# Fitting a two-helix minibinder to a restriction endonuclease-like protein

Target, a restriction endonuclease type II-like domain-containing protein from Betaproteobacteria: MRLSLAEAKRLGLKIAAATPAARSTAGRGRKGRMPEDVLWMSVRASYPEAVREYQGAVPGRRFRIDVALVDEKIAIECDGWQYHGKFKSAHETDRERQNLLAVAGWLILRFTSGQIFKDLSGVSATIDAAVQQRRALL

Starting binder, 67 residues: FENEEELREFFDKLKEFLLSRLRERLERRKNLSEEERKEFEKFVKEIMEEFEEFRKEMLEEMRKREQ

This is the structural model for those sequences.
């Protein structure tokens, strides 16, 4: 099922004319962090309550979550293996982070850039399934 | 992405994907008040503006690399 063509074109055309810049999240990671941007746009389209770069998941710690669904406690992240694989201490810190998030009740979903670029529908379906499951428990 | 054409094709698909997801939200909320509809339209505007800005930046980056 598809959005009505007239509604999509009309809304898309109006948006192209306006410029409330979302430049505010100035990622120092703008150096080719394209998969995170794609992930953010896709999640935000379905779940407007989504929060980017969320740091409130573990009180007293500043762990950053790429895209968070806070009420459901779902952390959605683009896997950065290449970067983290450079340092052993980064691996140990990432393990601690994952454990602390899990203890705090967060479901962590990680996707590769390949999945995001070539199977965004599958990524979205996995996120949808997690949301449905979490909401059924609430 | 190897070239501008491939990147453009990706963005065309991404745009359709985003619009499809937004349409699904609208269909689930068939009995929207006028105020709720205005809020939805504002949100769609924000999403598509972010998409177009992102698309423009990435295509410009690709063109510079292909010179």
């Amino acid at each position: 099922m598809r959005l009505s063509l007239a509604e999509a074109k009309r809304l898309g055309l109006k948006i192209a004319a306006a410029t409330p810049a979302a430049r505010s999240t100035a990622g120092r990671g703008r150096k080719g962090r394209m998969p995170e941007d794609v992930l953010w746009m896709s999640v935000r389209a379905s779940y407007p309550e989504a929060v980017r770069e969320y740091q409130g998941a573990v009180p007293g710690r500043r762990f950053r979550i790429d895209v968070a669904l806070v009420d459901e406690k779902i952390a959605i992240e683009c896997d950065g293996w290449q970067y983290h694989g450079k340092f052993k201490s980064a691996h140990e810190t990432d393990r601690e982070r994952q454990n602390l998030l899990a203890v705090a009740g967060w479901l962590i979903l990680r996707f590769t850039s390949g999945q995001i670029f070539k199977d965004l529908s599958g990524v979205s379906a996995t996120i949808d399934a997690a949301v449905q499951q979490r909401r059924a428990l609430l | 992405f190897e070239n501008e054409e491939e990147l453009r094709e990706f963005f065309d698909k991404l745009k359709e994907f985003l619009l499809s997801r937004l349409r699904e939200r609208l269909e689930r909320r068939k009995n929207l008040s006028e105020e709720e509809r205005k809020e939805f339209e504002k949100f769609v505007k924000e999403i598509m503006e972010e998409f177009e800005e992102f698309r423009k930046e990435m295509l410009e980056e690709m063109r510079k690399r292909e010179q």

The site is mostly helical. One target stretch presents M34, V38 and M41, then R44, A45 and S46, while another contributes F117, L120, S124 and D128. The binder lays two helices across them, with phenylalanines and leucines doing much of the packing.

All structures and binding outcomes here are computed, not measured in the lab. Each round mutates the working design, the best so far, and is judged against it.

## The hydrophobic face and the binder's loop

Round 1 makes F10->Q, E27->T and F54->I: predicted to be a much worse binder. In the first helix, F10 packs against target M34, V38 and F117, whereas Q10 only grazes F117 and K118. In the second, I54 keeps the partners of F54, and position 27 stays off the target. A polar amide on a greasy patch is the likeliest culprit, though the three mutations cannot be separated.

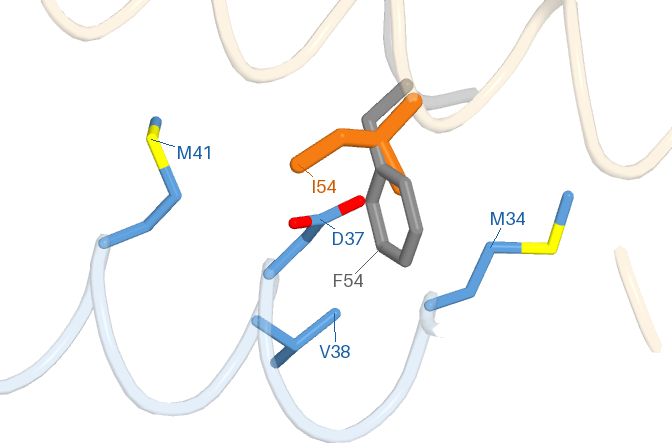
F54->I beside target M34, D37, V38 and M41, with the old side chain gray, the new one orange and target residues blue. Here and below, any dashes link polar atoms that lie close in one sampled model; the discussion ignores those that don't recur across predictions.

Round 2's variant, R29->L with L32->S, is predicted to bind less strongly. Neither loop position has a steady target contact before or after. The binder shifts and its R21 loses a hydrogen bond to target S124, but the contacts offer no clear cause.

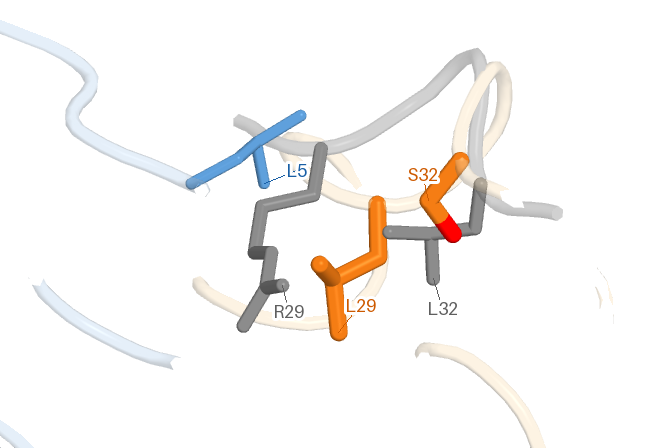
R29->L and L32->S, with target L5.

Round 3 brings F17->K, R23->D and R25->F, and predicted binding deteriorates sharply. In the working design, F17 lies on target S42, L120 and S124, R25 rests on S46 and P48, and R23 is free. The variant has no reliable pose, so its contacts are unknown.

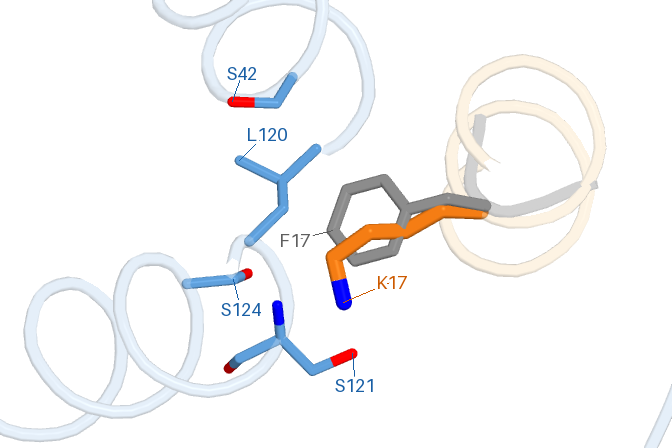
F17->K laid onto the earlier pose, near target S42, L120, S121 and S124.

Round 4 tries L18->M, R23->Y and I47->Y: predicted to be a neutral change. M18 keeps the leucine's contact with target M41 and adds S42, while Y23 stays clear of the target. I47 packs only on target R44, but the longer tyrosine also reaches A45 and M41, hydrogen bonding to the latter's backbone. F17 loses some packing, so gains and losses may cancel.

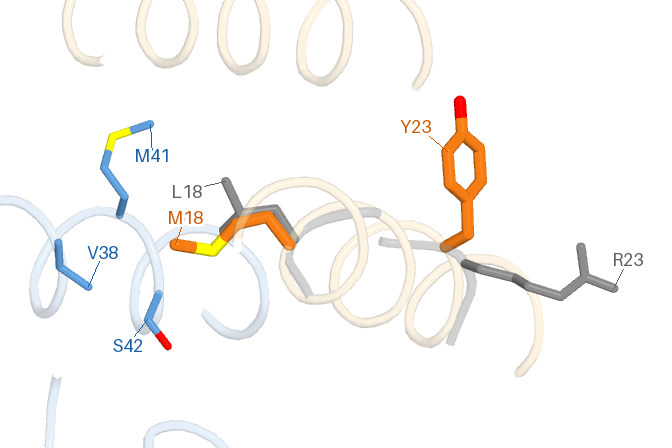
L18->M and R23->Y, with target V38, M41 and S42.

## Along the first helix

In round 5, the L14->F, F17->R and L19->I variant is expected to bind less strongly. F14 extends the leucine's contact with target V38 to M41 and L120, and position 19 remains unengaged. R17 lies on target L120 and S121, giving up S42 and S124. A long, charged side chain may fit between those serines less well than a flat ring.

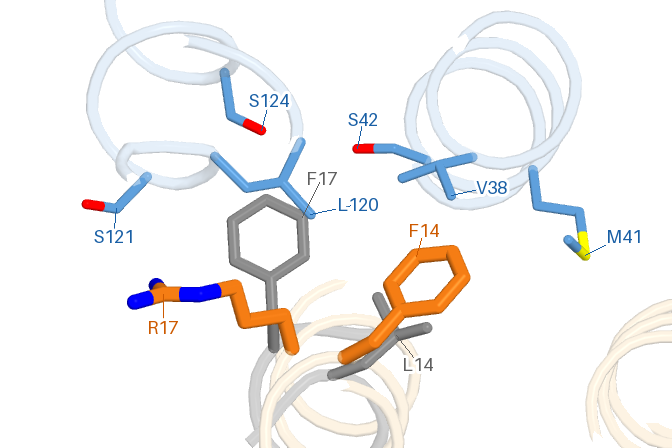
F17->R and L14->F among target V38, M41, S42, L120, S121 and S124.

With F11->M and E16->Q in round 6, predicted binding is essentially unchanged. M11 only brushes target M34, where F11 packs, and position 16 makes no steady contact either way. Binder E50 picks up target W40 and M41, perhaps offsetting a small loss.

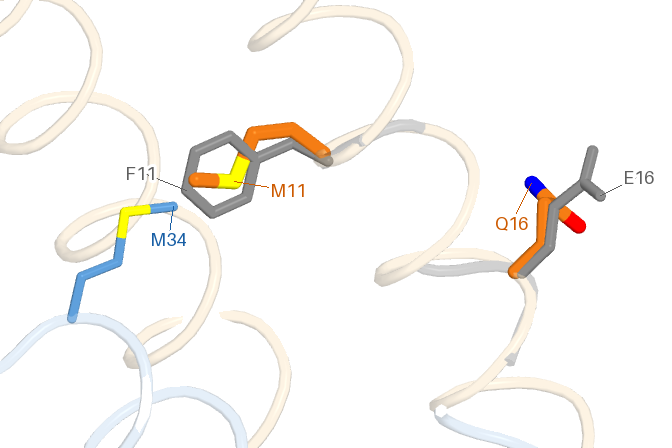
F11->M and E16->Q, with target M34.

Round 7 combines F10->L, F43->V and E49->V: expected to be a much worse binder. L10 holds target M34 and F117 but lets go of V38. In the second helix, V43 loses all of the phenylalanine's packing on target R44 and P48, and position 49 has none to lose. Valine is short and a poor helix former, so both reach and helix stability may suffer.

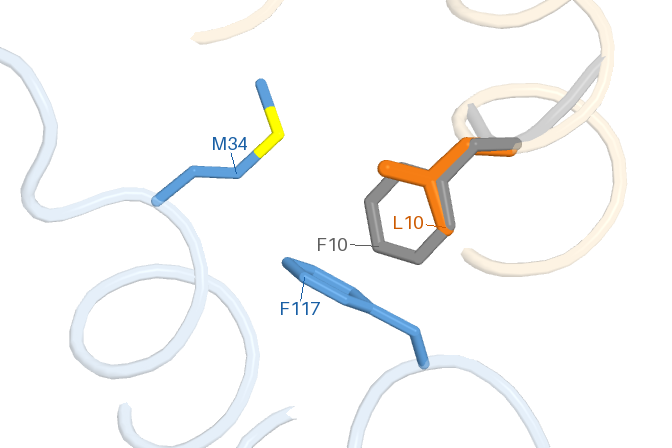
F10->L beside target M34 and F117.

Round 8's variant, with F17->L, K42->E and K45->R, is predicted to bind less strongly. Both binder lysines, and their replacements, stay off the target. L17 keeps target S42 and L120 but misses S124, suggesting that leucine covers this spot less fully than a ring.

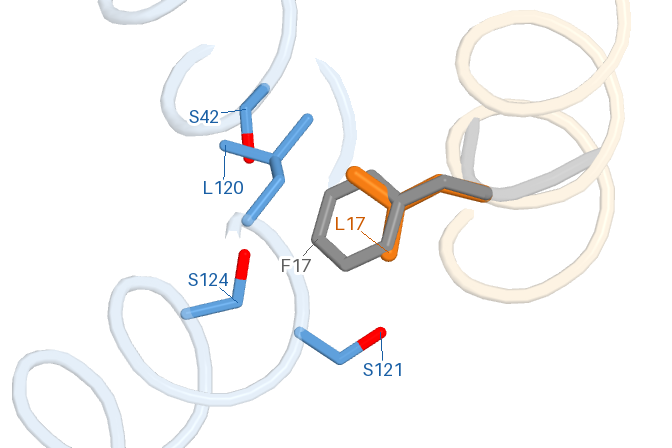
F17->L near target S42, L120, S121 and S124.

## Around target M34, M41 and R44

Round 9 pairs E50->L with F51->A, and predicted binding falls steeply. L50 trades a salt bridge to target R44 for packing on M41, while A51 scarcely reaches the M41 that F51 packs against. Losing the charge pair could matter, as could the gap left by a large ring.

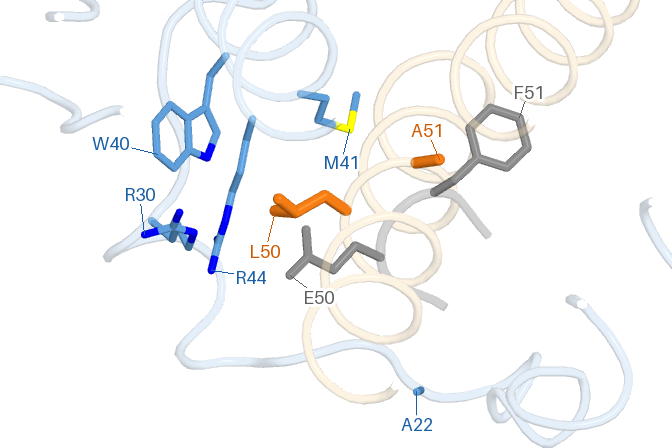
E50->L and F51->A, with target W40, M41 and R44.

Round 10 makes F17->L and M58->W: modelled as a worse binder. This time L17 retains only target L120. W58 adds target R33 to the methionine's contact with M34, but binder F54 loses M34, possibly crowded out. Leucine at 17 again accompanies a predicted decline.

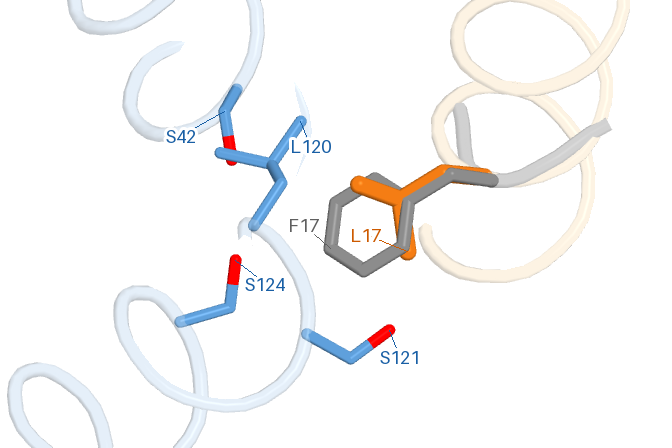
F17->L, with target S42, L120, S121 and S124.

Round 11's S20->K, E49->V and E50->Q variant is expected to bind about as strongly. Positions 20 and 49 stay out of contact. Q50 replaces the salt bridge with a hydrogen bond to target R44 and packs on M41, so a neutral polar partner appears sufficient. V49 is tolerated here, turning suspicion for round 7 toward its other mutations.

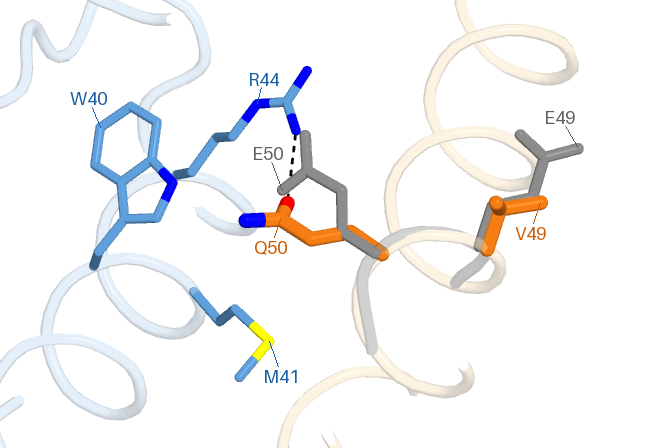
E50->Q and E49->V, with target W40, M41 and R44.

Round 12 introduces F10->L, R23->Y and F51->Y, and predicted binding improves. All three carry forward into the working design. L10 again keeps target M34 and F117 without V38, Y23 has no steady contact, and Y51 touches target M41 more lightly than F51. Binder L7 settles onto M34, while R21 loses its bond to S124.

These contacts do not readily explain the gain, and no single mutation can claim it. Still, leucine is evidently workable at 10, which makes F43->V the main suspect in round 7.

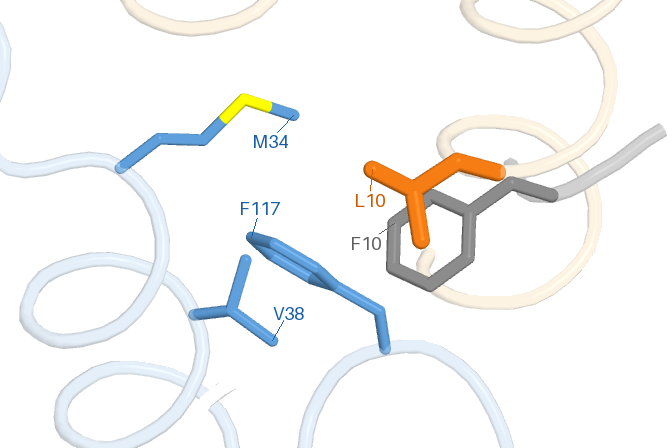
F10->L beside target M34, V38 and F117.

## Polar partners and neighboring packing

Round 13 tries L7->M, F11->Y and R21->N: predicted to be a much worse binder. Packing on target M34 fades to a graze at both 7 and 11. N21 keeps the hydrogen bond to target S46 but, being short and uncharged, loses the salt bridge to D128. Either loss could contribute.

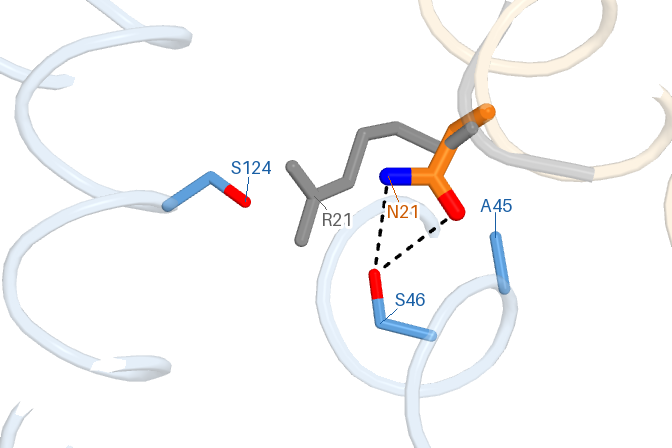
R21->N near target A45, S46 and S124.

In round 14, the L18->N and F54->Y variant is predicted to bind less strongly. N18 leaves target M41 for A45. Y54 gains a hydrogen bond to target D37 but loses V38, and binder F11 and F43 also shed contacts. The new bond apparently cannot repay the lost nonpolar packing.

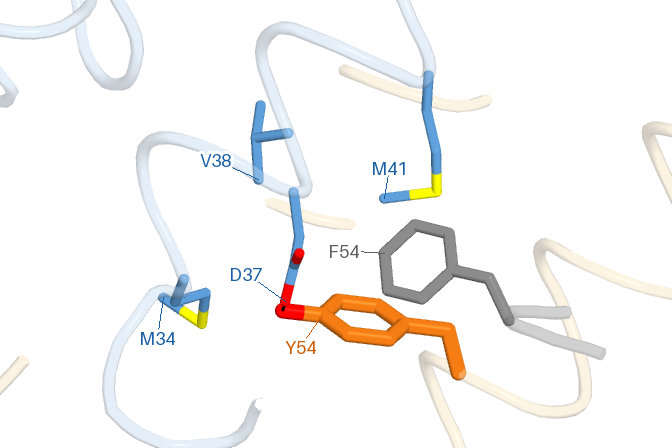
F54->Y among target M34, D37, V38 and M41.

After F1->I, L14->I and F54->M in round 15, predicted binding holds about level. At the binder's tip, I1 drops the contacts with target M34 and F117, while I14 stays on V38. M54 keeps target V38 and M41 but gives up M34 and D37. Neither original ring seems indispensable in this combination.

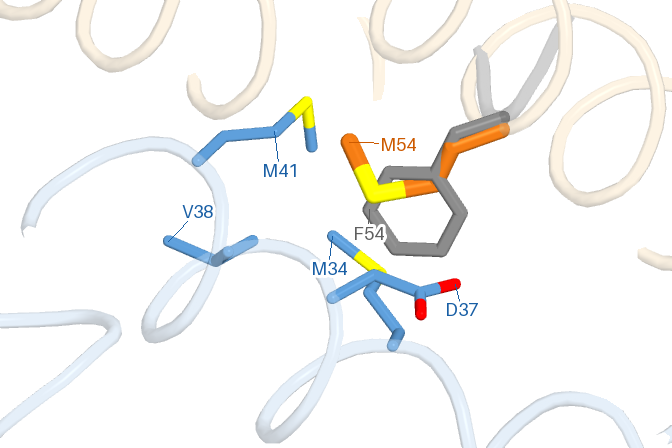
F54->M, with target M34, D37, V38 and M41.

## The target's serines and R44

Round 16 pairs L7->F with F17->L: expected to be a much worse binder. F7 loses the leucine's hold on target M34, and binder F1 comes away from F117. L17 once more keeps target S42 and L120 without S124. The bulkier residue at 7 may add to a recurring cost at 17.

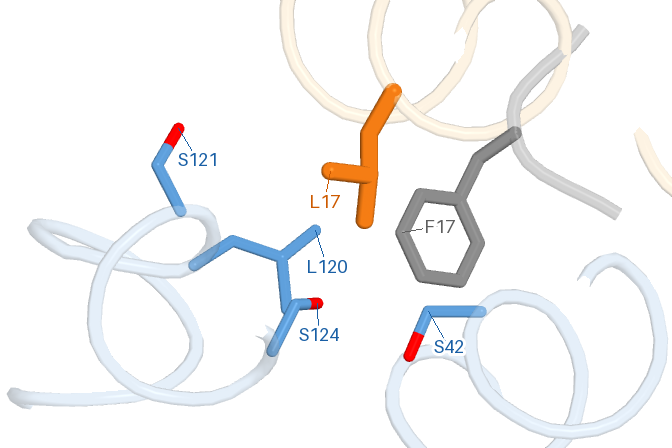
F17->L beside target S42, L120, S121 and S124.

Round 17's variant, F17->H with I47->V, is predicted to bind more strongly, and it becomes the working design. H17 preserves packing on target S42 and L120 and adds hydrogen bonds to S42 and S124. V47 only skims target R44, where I47 packs. Histidine offers a flat ring whose nitrogens can pair with serine hydroxyls, making it the likelier source of the gain, although it is not tested alone.

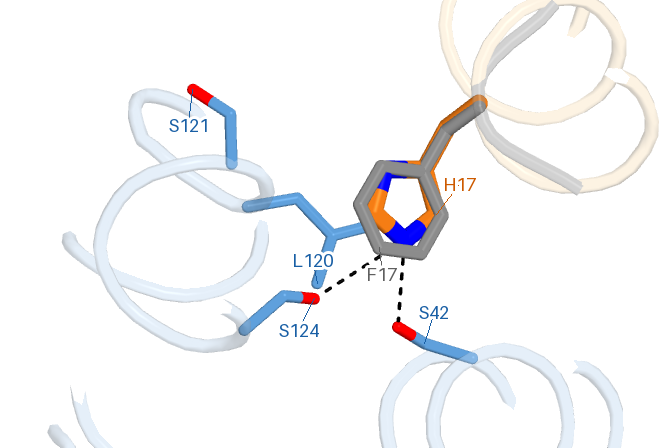
F17->H among target S42, L120, S121 and S124.

Round 18 makes E46->D and E49->A, and predicted binding stays about the same. One carbon shorter, D46 loses the salt bridge and hardly reaches target R44. Position 49 remains out of contact, and binder M58 slips off target M34. E50 may be partner enough for R44.

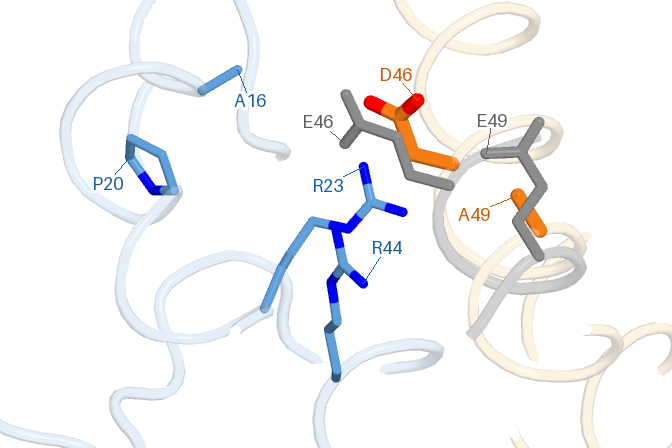
E46->D and E49->A, with target A16, P20, R23 and R44.

## What this target wants

The best design comes from round 17 and carries F10->L, F17->H, R23->Y, I47->V and F51->Y. It has a confidently modelled interface and is predicted to bind better than the start.

Final binder: FENEEELRELFDKLKEHLLSRLYERLERRKNLSEEERKEFEKFVKEVMEEYEEFRKEMLEEMRKREQ

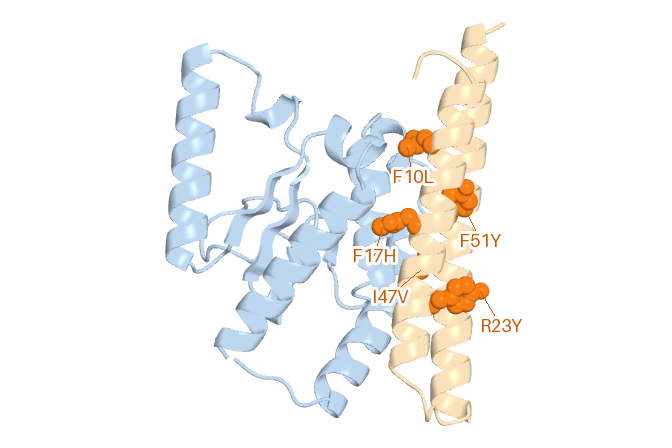
The final complex, with the target pale blue, the binder pale orange and side chains that differ from the start as orange spheres.

The predictions favor nonpolar cover for target M34, V38, M41 and F117, supplied by binder L7, L10, F11, L14, L18 and F54. There is latitude, with methionine tolerated at 11, 18 and 54. Variants with a polar amide at 10 or 18, or alanine at 51, are predicted to fare worse.

At binder position 17 the predictions favor histidine, which both packs on target L120 and hydrogen bonds to S42 and S124. Every variant with leucine, lysine or arginine there has weaker predicted binding.

Elsewhere, they favor keeping R21 opposite target D128, a large ring at 43 over R44 and P48, and glutamate or glutamine at 50 facing R44. The salt bridge from E46 looks optional. Since every round changes several residues, these preferences are inferences, but they suggest avoiding added bulk or new hydrogen bonds that come at the expense of existing packing.